Biochemist: What is the most distinctive residue at this site on gamma-hexachlorocyclohexane dehydrochlorinase from Mycobacteriales?

Structural biologist: A strand glutamate, an acid in the company of two tryptophans. The binder is an antibody Fv, numbered sequentially along each chain. Every structure and outcome here is a computational prediction, judged at the interface, and none is measured.

Biochemist: The target sequence is: METADLQDVLRRLDLLESERAVRAVKAHYMQWADEKRRLGMGELFWDDAVWEELDHGGATIPGARWVGRDAIAQMFNESPDRLSFTVHYLTNEKITVVGDTAVGRWKLLEPCTVRDETAVWQGGHYIDDFERRDGVWKISHLRLTLDFQTPYHEGWLRAPFLESAQS

The starting Fv is: VH: QVQLQQSGAELMKPGASVKISCKATGYFYRVYSIEWVKQRPGHGLEWIGEILTIDGITHYNEKFKGKATFTADKSSNTAYMQLSSLTSEDSAVYYCARSYVLWGVSPMYWGQGTSVTVSS VL: DIKMTQSPSSMYASLGERVTITCKASQDIKNKFNWFQQKPGKSPKTLIYRASSLMDGVPSRFSGSGSGQDYSLTISSLEYEDMGIYYCLQSKKLPKTFGSGTKLEIK

With that as the template, how does the first step fare, heavy-chain Thr53Trp with light-chain Arg50Val?

Structural biologist: Computed binding goes down. In the template, Arg50 hydrogen-bonds to the backbone of target Gly63 and rests against Trp66, while Thr53 has no steady partner. Valine cannot make that side-chain bond, but the variant has no reliable pose, so either substitution could be responsible.

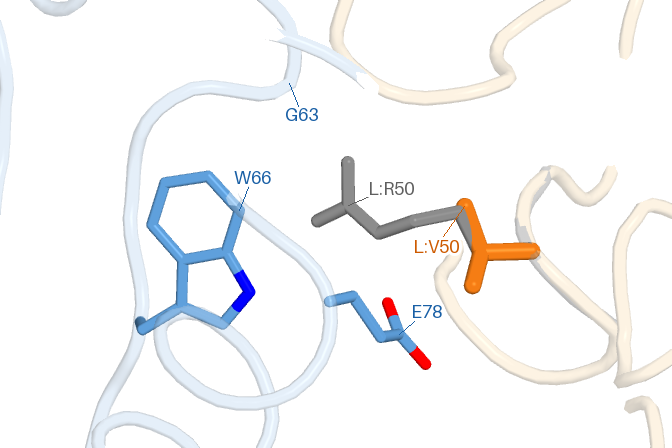
Light-chain Arg50Val, laid onto the earlier pose near target Gly63, Trp66 and Glu78, with the old side chain gray, the new orange and target residues blue. These views use one predicted model apiece and draw its polar contacts as dashes; some don't hold up in repeat predictions, and the text doesn't count them.

Biochemist: What about heavy-chain Ser33Thr and Asp55His?

Structural biologist: The pair scores below the template. Ser33 has no regular contact, whereas Asp55 hydrogen-bonds to target Thr118. Histidine may fit that bond poorly, though the variant's placement is too uncertain to tell.

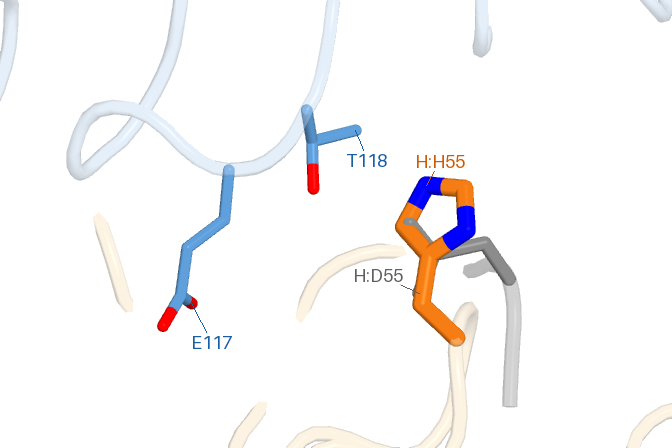
Heavy-chain Asp55His beside target Glu117 and Thr118.

Biochemist: And heavy-chain Tyr29Thr and Ser33Trp, with light-chain Lys32His and Tyr49Leu?

Structural biologist: That is predicted to be damaging. Tyr29 starts against target Asp55 and Ile61, Tyr49 covers Gly63, and Lys32 forms a salt bridge with Asp81, which a mostly neutral histidine would struggle to keep. No dependable pose emerges to separate the effects.

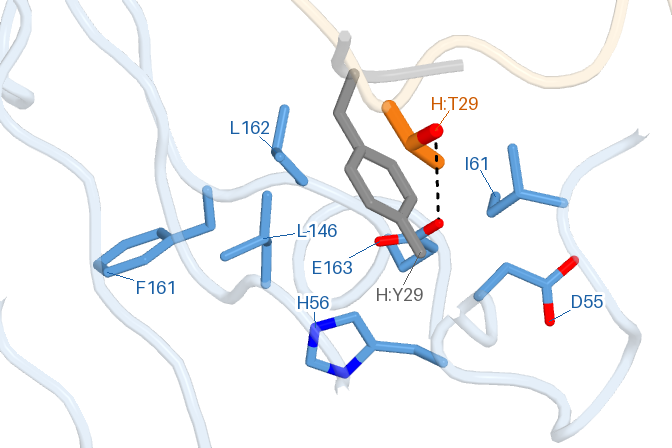
Heavy-chain Tyr29Thr with target Asp55, Ile61 and Phe161.

Biochemist: Next is heavy-chain Glu50His with light-chain Tyr49Asn.

Structural biologist: It is inferior by the score. The step replaces both the acid paired with target Arg115 and the ring lying on Gly63. Where the new side chains settle is unresolved.

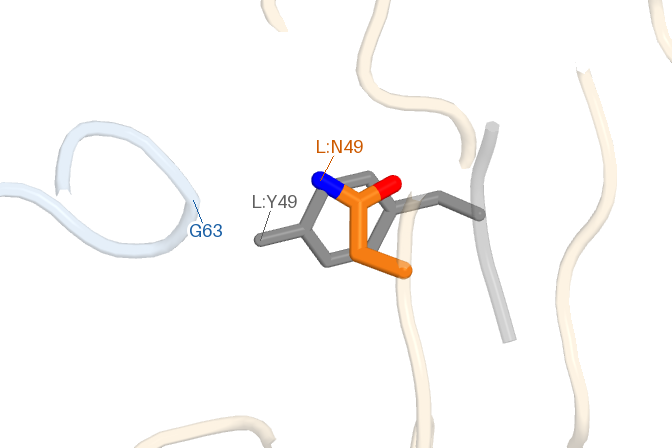
Light-chain Tyr49Asn beside target Gly63.

Biochemist: Heavy-chain Ile54Leu and light-chain Arg50Tyr?

Structural biologist: Computed binding falls. Ile54 nestles among target Thr118, Pro151 and Leu162, and leucine branches differently. Arg50, with its bond to Gly63, is also replaced. Either could matter, but the pose is unreliable.

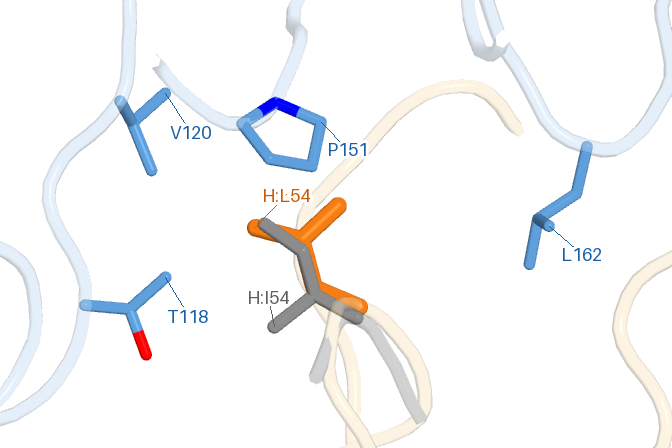
Heavy-chain Ile54Leu among target Thr118, Val120, Pro151 and Leu162.

Biochemist: What happens with heavy-chain Phe28Asp and Glu50Trp?

Structural biologist: They score far below the template. Phe28 lies against target Glu163, where aspartate might be repelled, and tryptophan puts a bulky ring in place of the partner of target Arg115. Both explanations are inferences, since the variant cannot be placed with confidence.

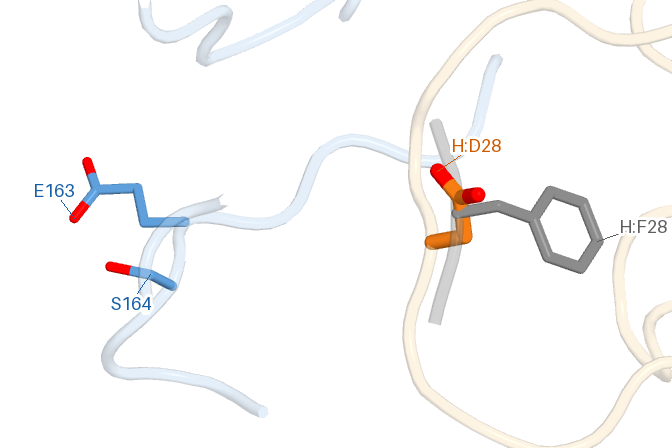
Heavy-chain Phe28Asp near target Glu163 and Ser164.

Biochemist: Take heavy-chain Phe28Tyr, Arg30Leu and Pro107Gly, plus light-chain Leu94Thr.

Structural biologist: The set is predicted to be tolerated, with no real gain, so the template stays. Position 30 gives up a salt bridge to target Glu53, the glutamate I mentioned, and contact with Leu146. Its leucine meets Ile61 and makes a backbone hydrogen bond to Gln149, perhaps compensating. Tyr28 only grazes the target, and positions 107 and 94 have no steady contact before or after.

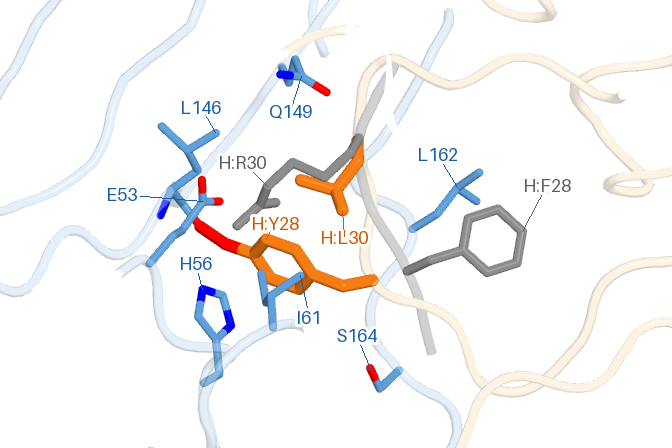
Heavy-chain Arg30Leu and Phe28Tyr with target Glu53, Ile61, Gln149 and Leu162.

Biochemist: How about heavy-chain Phe28Thr, Ser33Asp, Ile57Lys and Trp103Arg?

Structural biologist: Computed binding goes up, and this becomes the template. In CDR-H3, Trp103 sits against target Trp51, Ala64 and Trp66 and hydrogen-bonds to Glu53. Arginine keeps both tryptophan contacts and forms a salt bridge with Glu53; its flat, positive tip suits an acid flanked by aromatic rings. Asp33 adds a salt bridge to target Arg115, Lys57 lies against Glu117 as isoleucine does, and Thr28 merely brushes Leu162. The charge pairs plausibly help, but no substitution is isolated.

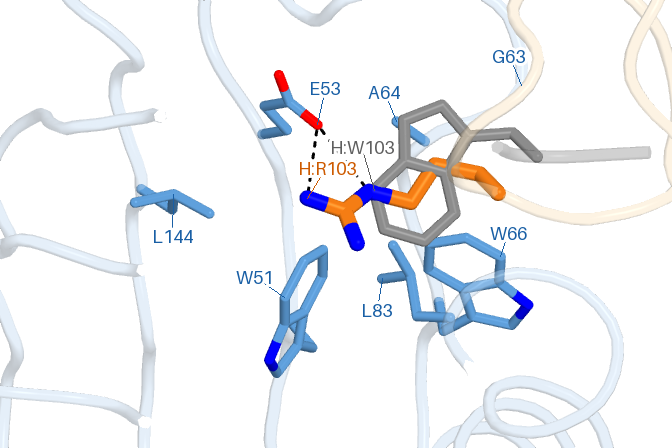
Heavy-chain Trp103Arg with target Trp51, Glu53, Ala64 and Trp66.

Biochemist: From there, heavy-chain Tyr100Val and Tyr109Leu?

Structural biologist: The variant is inferior by the score. In this template Tyr100 hydrogen-bonds to target Glu53 and touches Ile61, whereas valine meets Pro62 instead. Position 109 loses its own contact with Pro62. The pose shifts: heavy-chain Tyr29 picks up Glu53, but Arg103 leaves target Trp66 and Val101 leaves Arg115. That wider rearrangement may explain the drop.

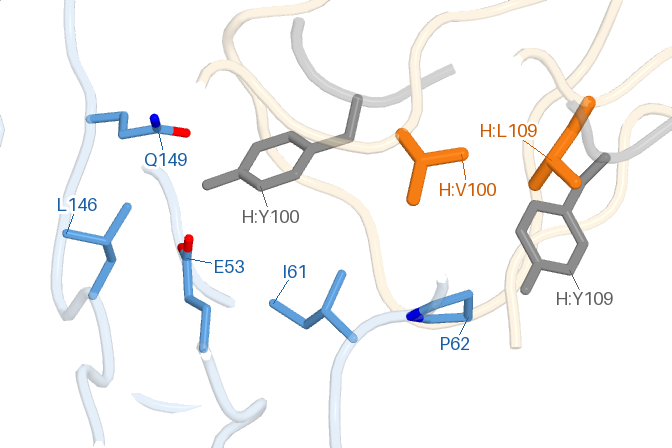
Heavy-chain Tyr100Val and Tyr109Leu near target Glu53, Ile61 and Pro62.

Biochemist: And heavy-chain Arg30Ser with Ile54Tyr?

Structural biologist: This is predicted to be damaging. Arg30 here leans on target Gln149 and bonds to it through the backbone, while serine scarcely reaches it. Ile54 covers target Thr150 and Pro151, but tyrosine keeps only Pro151. Thinner packing along this strand is a likely cost.

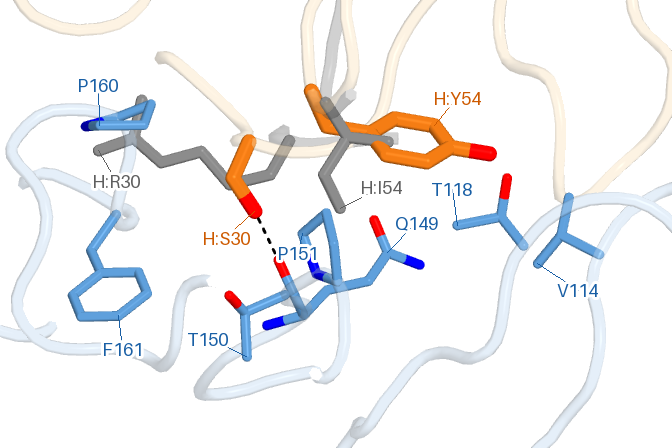
Heavy-chain Ile54Tyr and Arg30Ser near target Gln149, Thr150 and Pro151.

Biochemist: What do heavy-chain Gly26Pro and Tyr29Thr do?

Structural biologist: They score above the template and are carried forward. Pro26 skims target Ser164, where glycine has no steady contact. Tyr29 only grazes Gln149, and threonine grazes Ala159 and Phe161 too, while heavy-chain Arg30 loses its backbone bond to Gln149. These contacts hardly explain the gain; proline may stiffen CDR-H1. Tyr29Thr is also in the third step, so its company or background evidently matters.

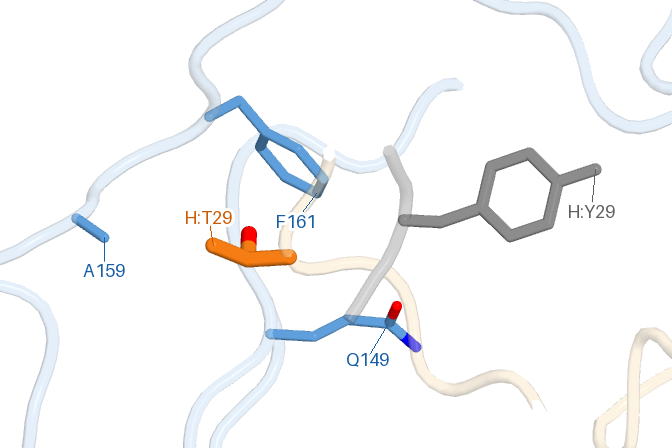
Heavy-chain Tyr29Thr near target Gln149, Ala159 and Phe161, with the old binder laid onto the new pose.

Biochemist: Now heavy-chain Arg30Leu, Asp33Glu and Leu102Phe, with light-chain Tyr49Asp.

Structural biologist: Computed binding drops sharply. Position 30 trades its Glu53 salt bridge and Phe161 contact for packing against target Ile61 and Leu146. Glu33 still pairs with Arg115, and Phe102 extends beyond Leu83 to target Cys112, Val114 and Gln122. Asp49 loses Gly63, and light-chain Arg50 loses its bond there too. Arg30Leu is tolerated in an earlier combination, so I suspect the disturbance around Gly63 or crowding by phenylalanine.

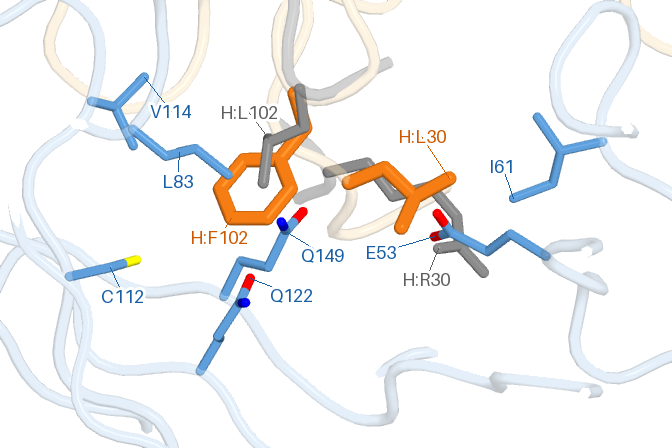
Heavy-chain Leu102Phe and Arg30Leu with target Glu53, Ile61, Leu83 and Val114.

Biochemist: Heavy-chain Leu52Phe, Asp55Glu and Gly104Tyr, with light-chain Lys32Asp?

Structural biologist: It scores level with the template, which stays. Phe52 and Glu55 preserve their predecessors' packing and hydrogen bond at target Thr118. Gly104 just brushes Arg82, but tyrosine reaches Trp51, Ala64 and Trp66 and bonds to Glu53. The pose shifts, with heavy-chain Arg103 gaining target Leu83 and Glu110 while Tyr100 loses Glu53. Light-chain position 32 switches its salt bridge from target Asp81 to Arg82. Gains and losses seem to cancel.

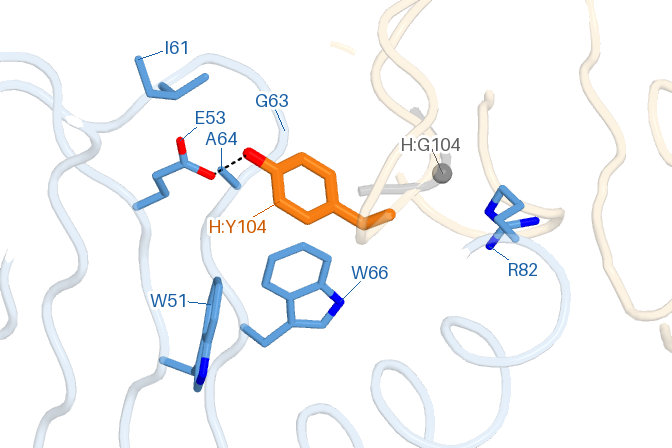
Heavy-chain Gly104Tyr with target Trp51, Glu53, Ala64 and Trp66.

Biochemist: What about heavy-chain Tyr27Phe and light-chain Tyr49Ser?

Structural biologist: Computed binding holds about steady, and neither is kept. Either ring at 27 only skims the target near Glu163. Ser49 gives up Gly63, while heavy-chain Thr29 gains a hydrogen bond to the backbone of target Phe161. The ring at 49 therefore looks dispensable here.

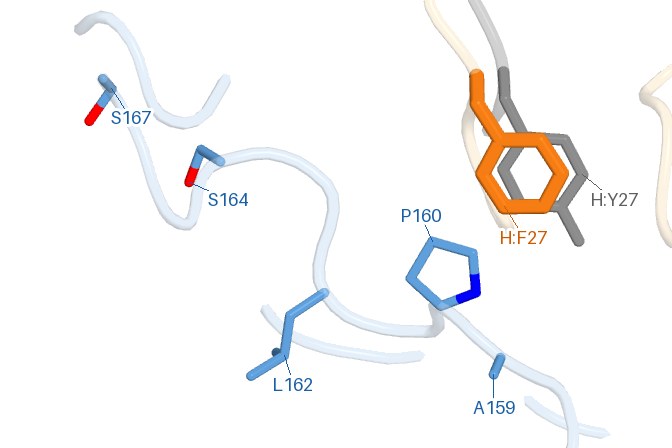
Heavy-chain Tyr27Phe near target Ala159, Leu162 and Ser164.

Biochemist: And heavy-chain Glu50Ser with Tyr100Asn?

Structural biologist: The pair is superior by the score and becomes the template. Serine loses the salt bridge to target Arg115, and asparagine loses the bond to Glu53, only brushing Ile61 and Pro62. Heavy-chain Thr29 gains the Phe161 backbone bond, but that also appears in the previous step without benefit, so contacts leave the gain unexplained. Heavy-chain Asp33 and Arg103 already pair with Arg115 and Glu53, perhaps making the lost bonds redundant.

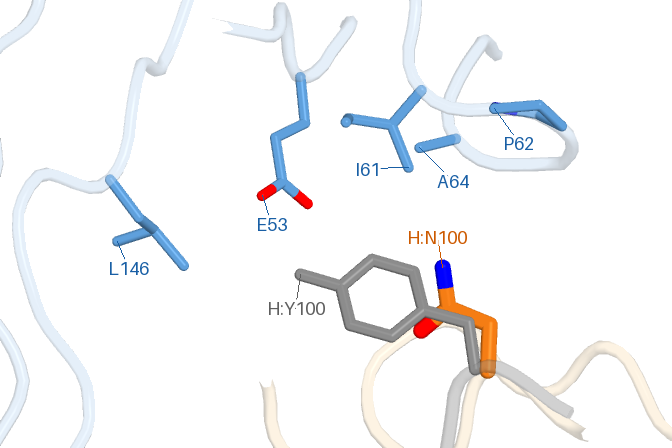
Heavy-chain Tyr100Asn near target Glu53, Ile61 and Pro62.

Biochemist: Which design is best overall?

Structural biologist: That one, which scores far above the start and has a confidently predicted interface. It carries heavy-chain Gly26Pro, Phe28Thr, Tyr29Thr, Ser33Asp, Glu50Ser, Ile57Lys, Tyr100Asn and Trp103Arg, with the light chain unchanged.

Its sequence is: VH: QVQLQQSGAELMKPGASVKISCKATPYTTRVYDIEWVKQRPGHGLEWIGSILTIDGKTHYNEKFKGKATFTADKSSNTAYMQLSSLTSEDSAVYYCARSNVLRGVSPMYWGQGTSVTVSS VL: DIKMTQSPSSMYASLGERVTITCKASQDIKNKFNWFQQKPGKSPKTLIYRASSLMDGVPSRFSGSGSGQDYSLTISSLEYEDMGIYYCLQSKKLPKTFGSGTKLEIK

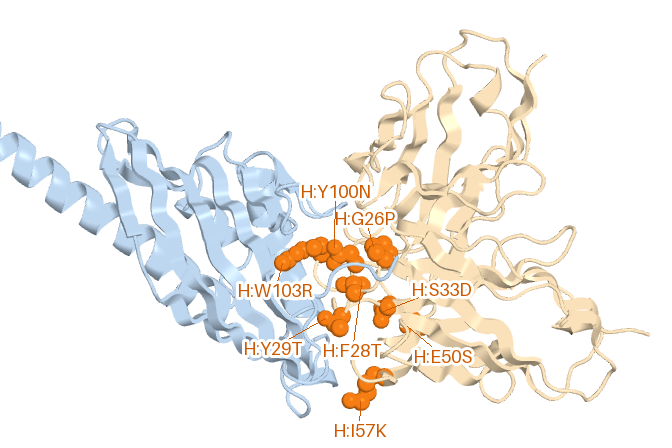
The final complex, target pale blue and binder pale orange, with side chains that differ from the start as orange spheres.

Biochemist: So what does this target want from a binder?

Structural biologist: The predictions favor complementary charges supported by packing, though every substitution comes in a group. Heavy-chain Arg103 lies against target Trp51 and Trp66 and shares Glu53 with heavy-chain Arg30. Target Arg115 takes an acid, with heavy-chain Asp33 apparently sufficient, and target Asp81 and Glu154 take light-chain Lys32 and heavy-chain Lys74.

Elsewhere, they favor aliphatic side chains at heavy-chain 54 and 102: isoleucine against target Thr150 and Pro151, and leucine against Leu83. Hydrogen bonds come from a heavy-chain acid at 55 to target Thr118, from Lys57 and His59 to Glu117, and from Thr29 to the Phe161 backbone. Light-chain Arg50 holds target Gly63 and Trp66.

They lean against replacing that arginine or heavy-chain Ile54, and against rings at heavy-chain 33, 50 or 102. Each appears only in combinations that score below their template, even when, as with Phe102, the new side chain touches more of the target.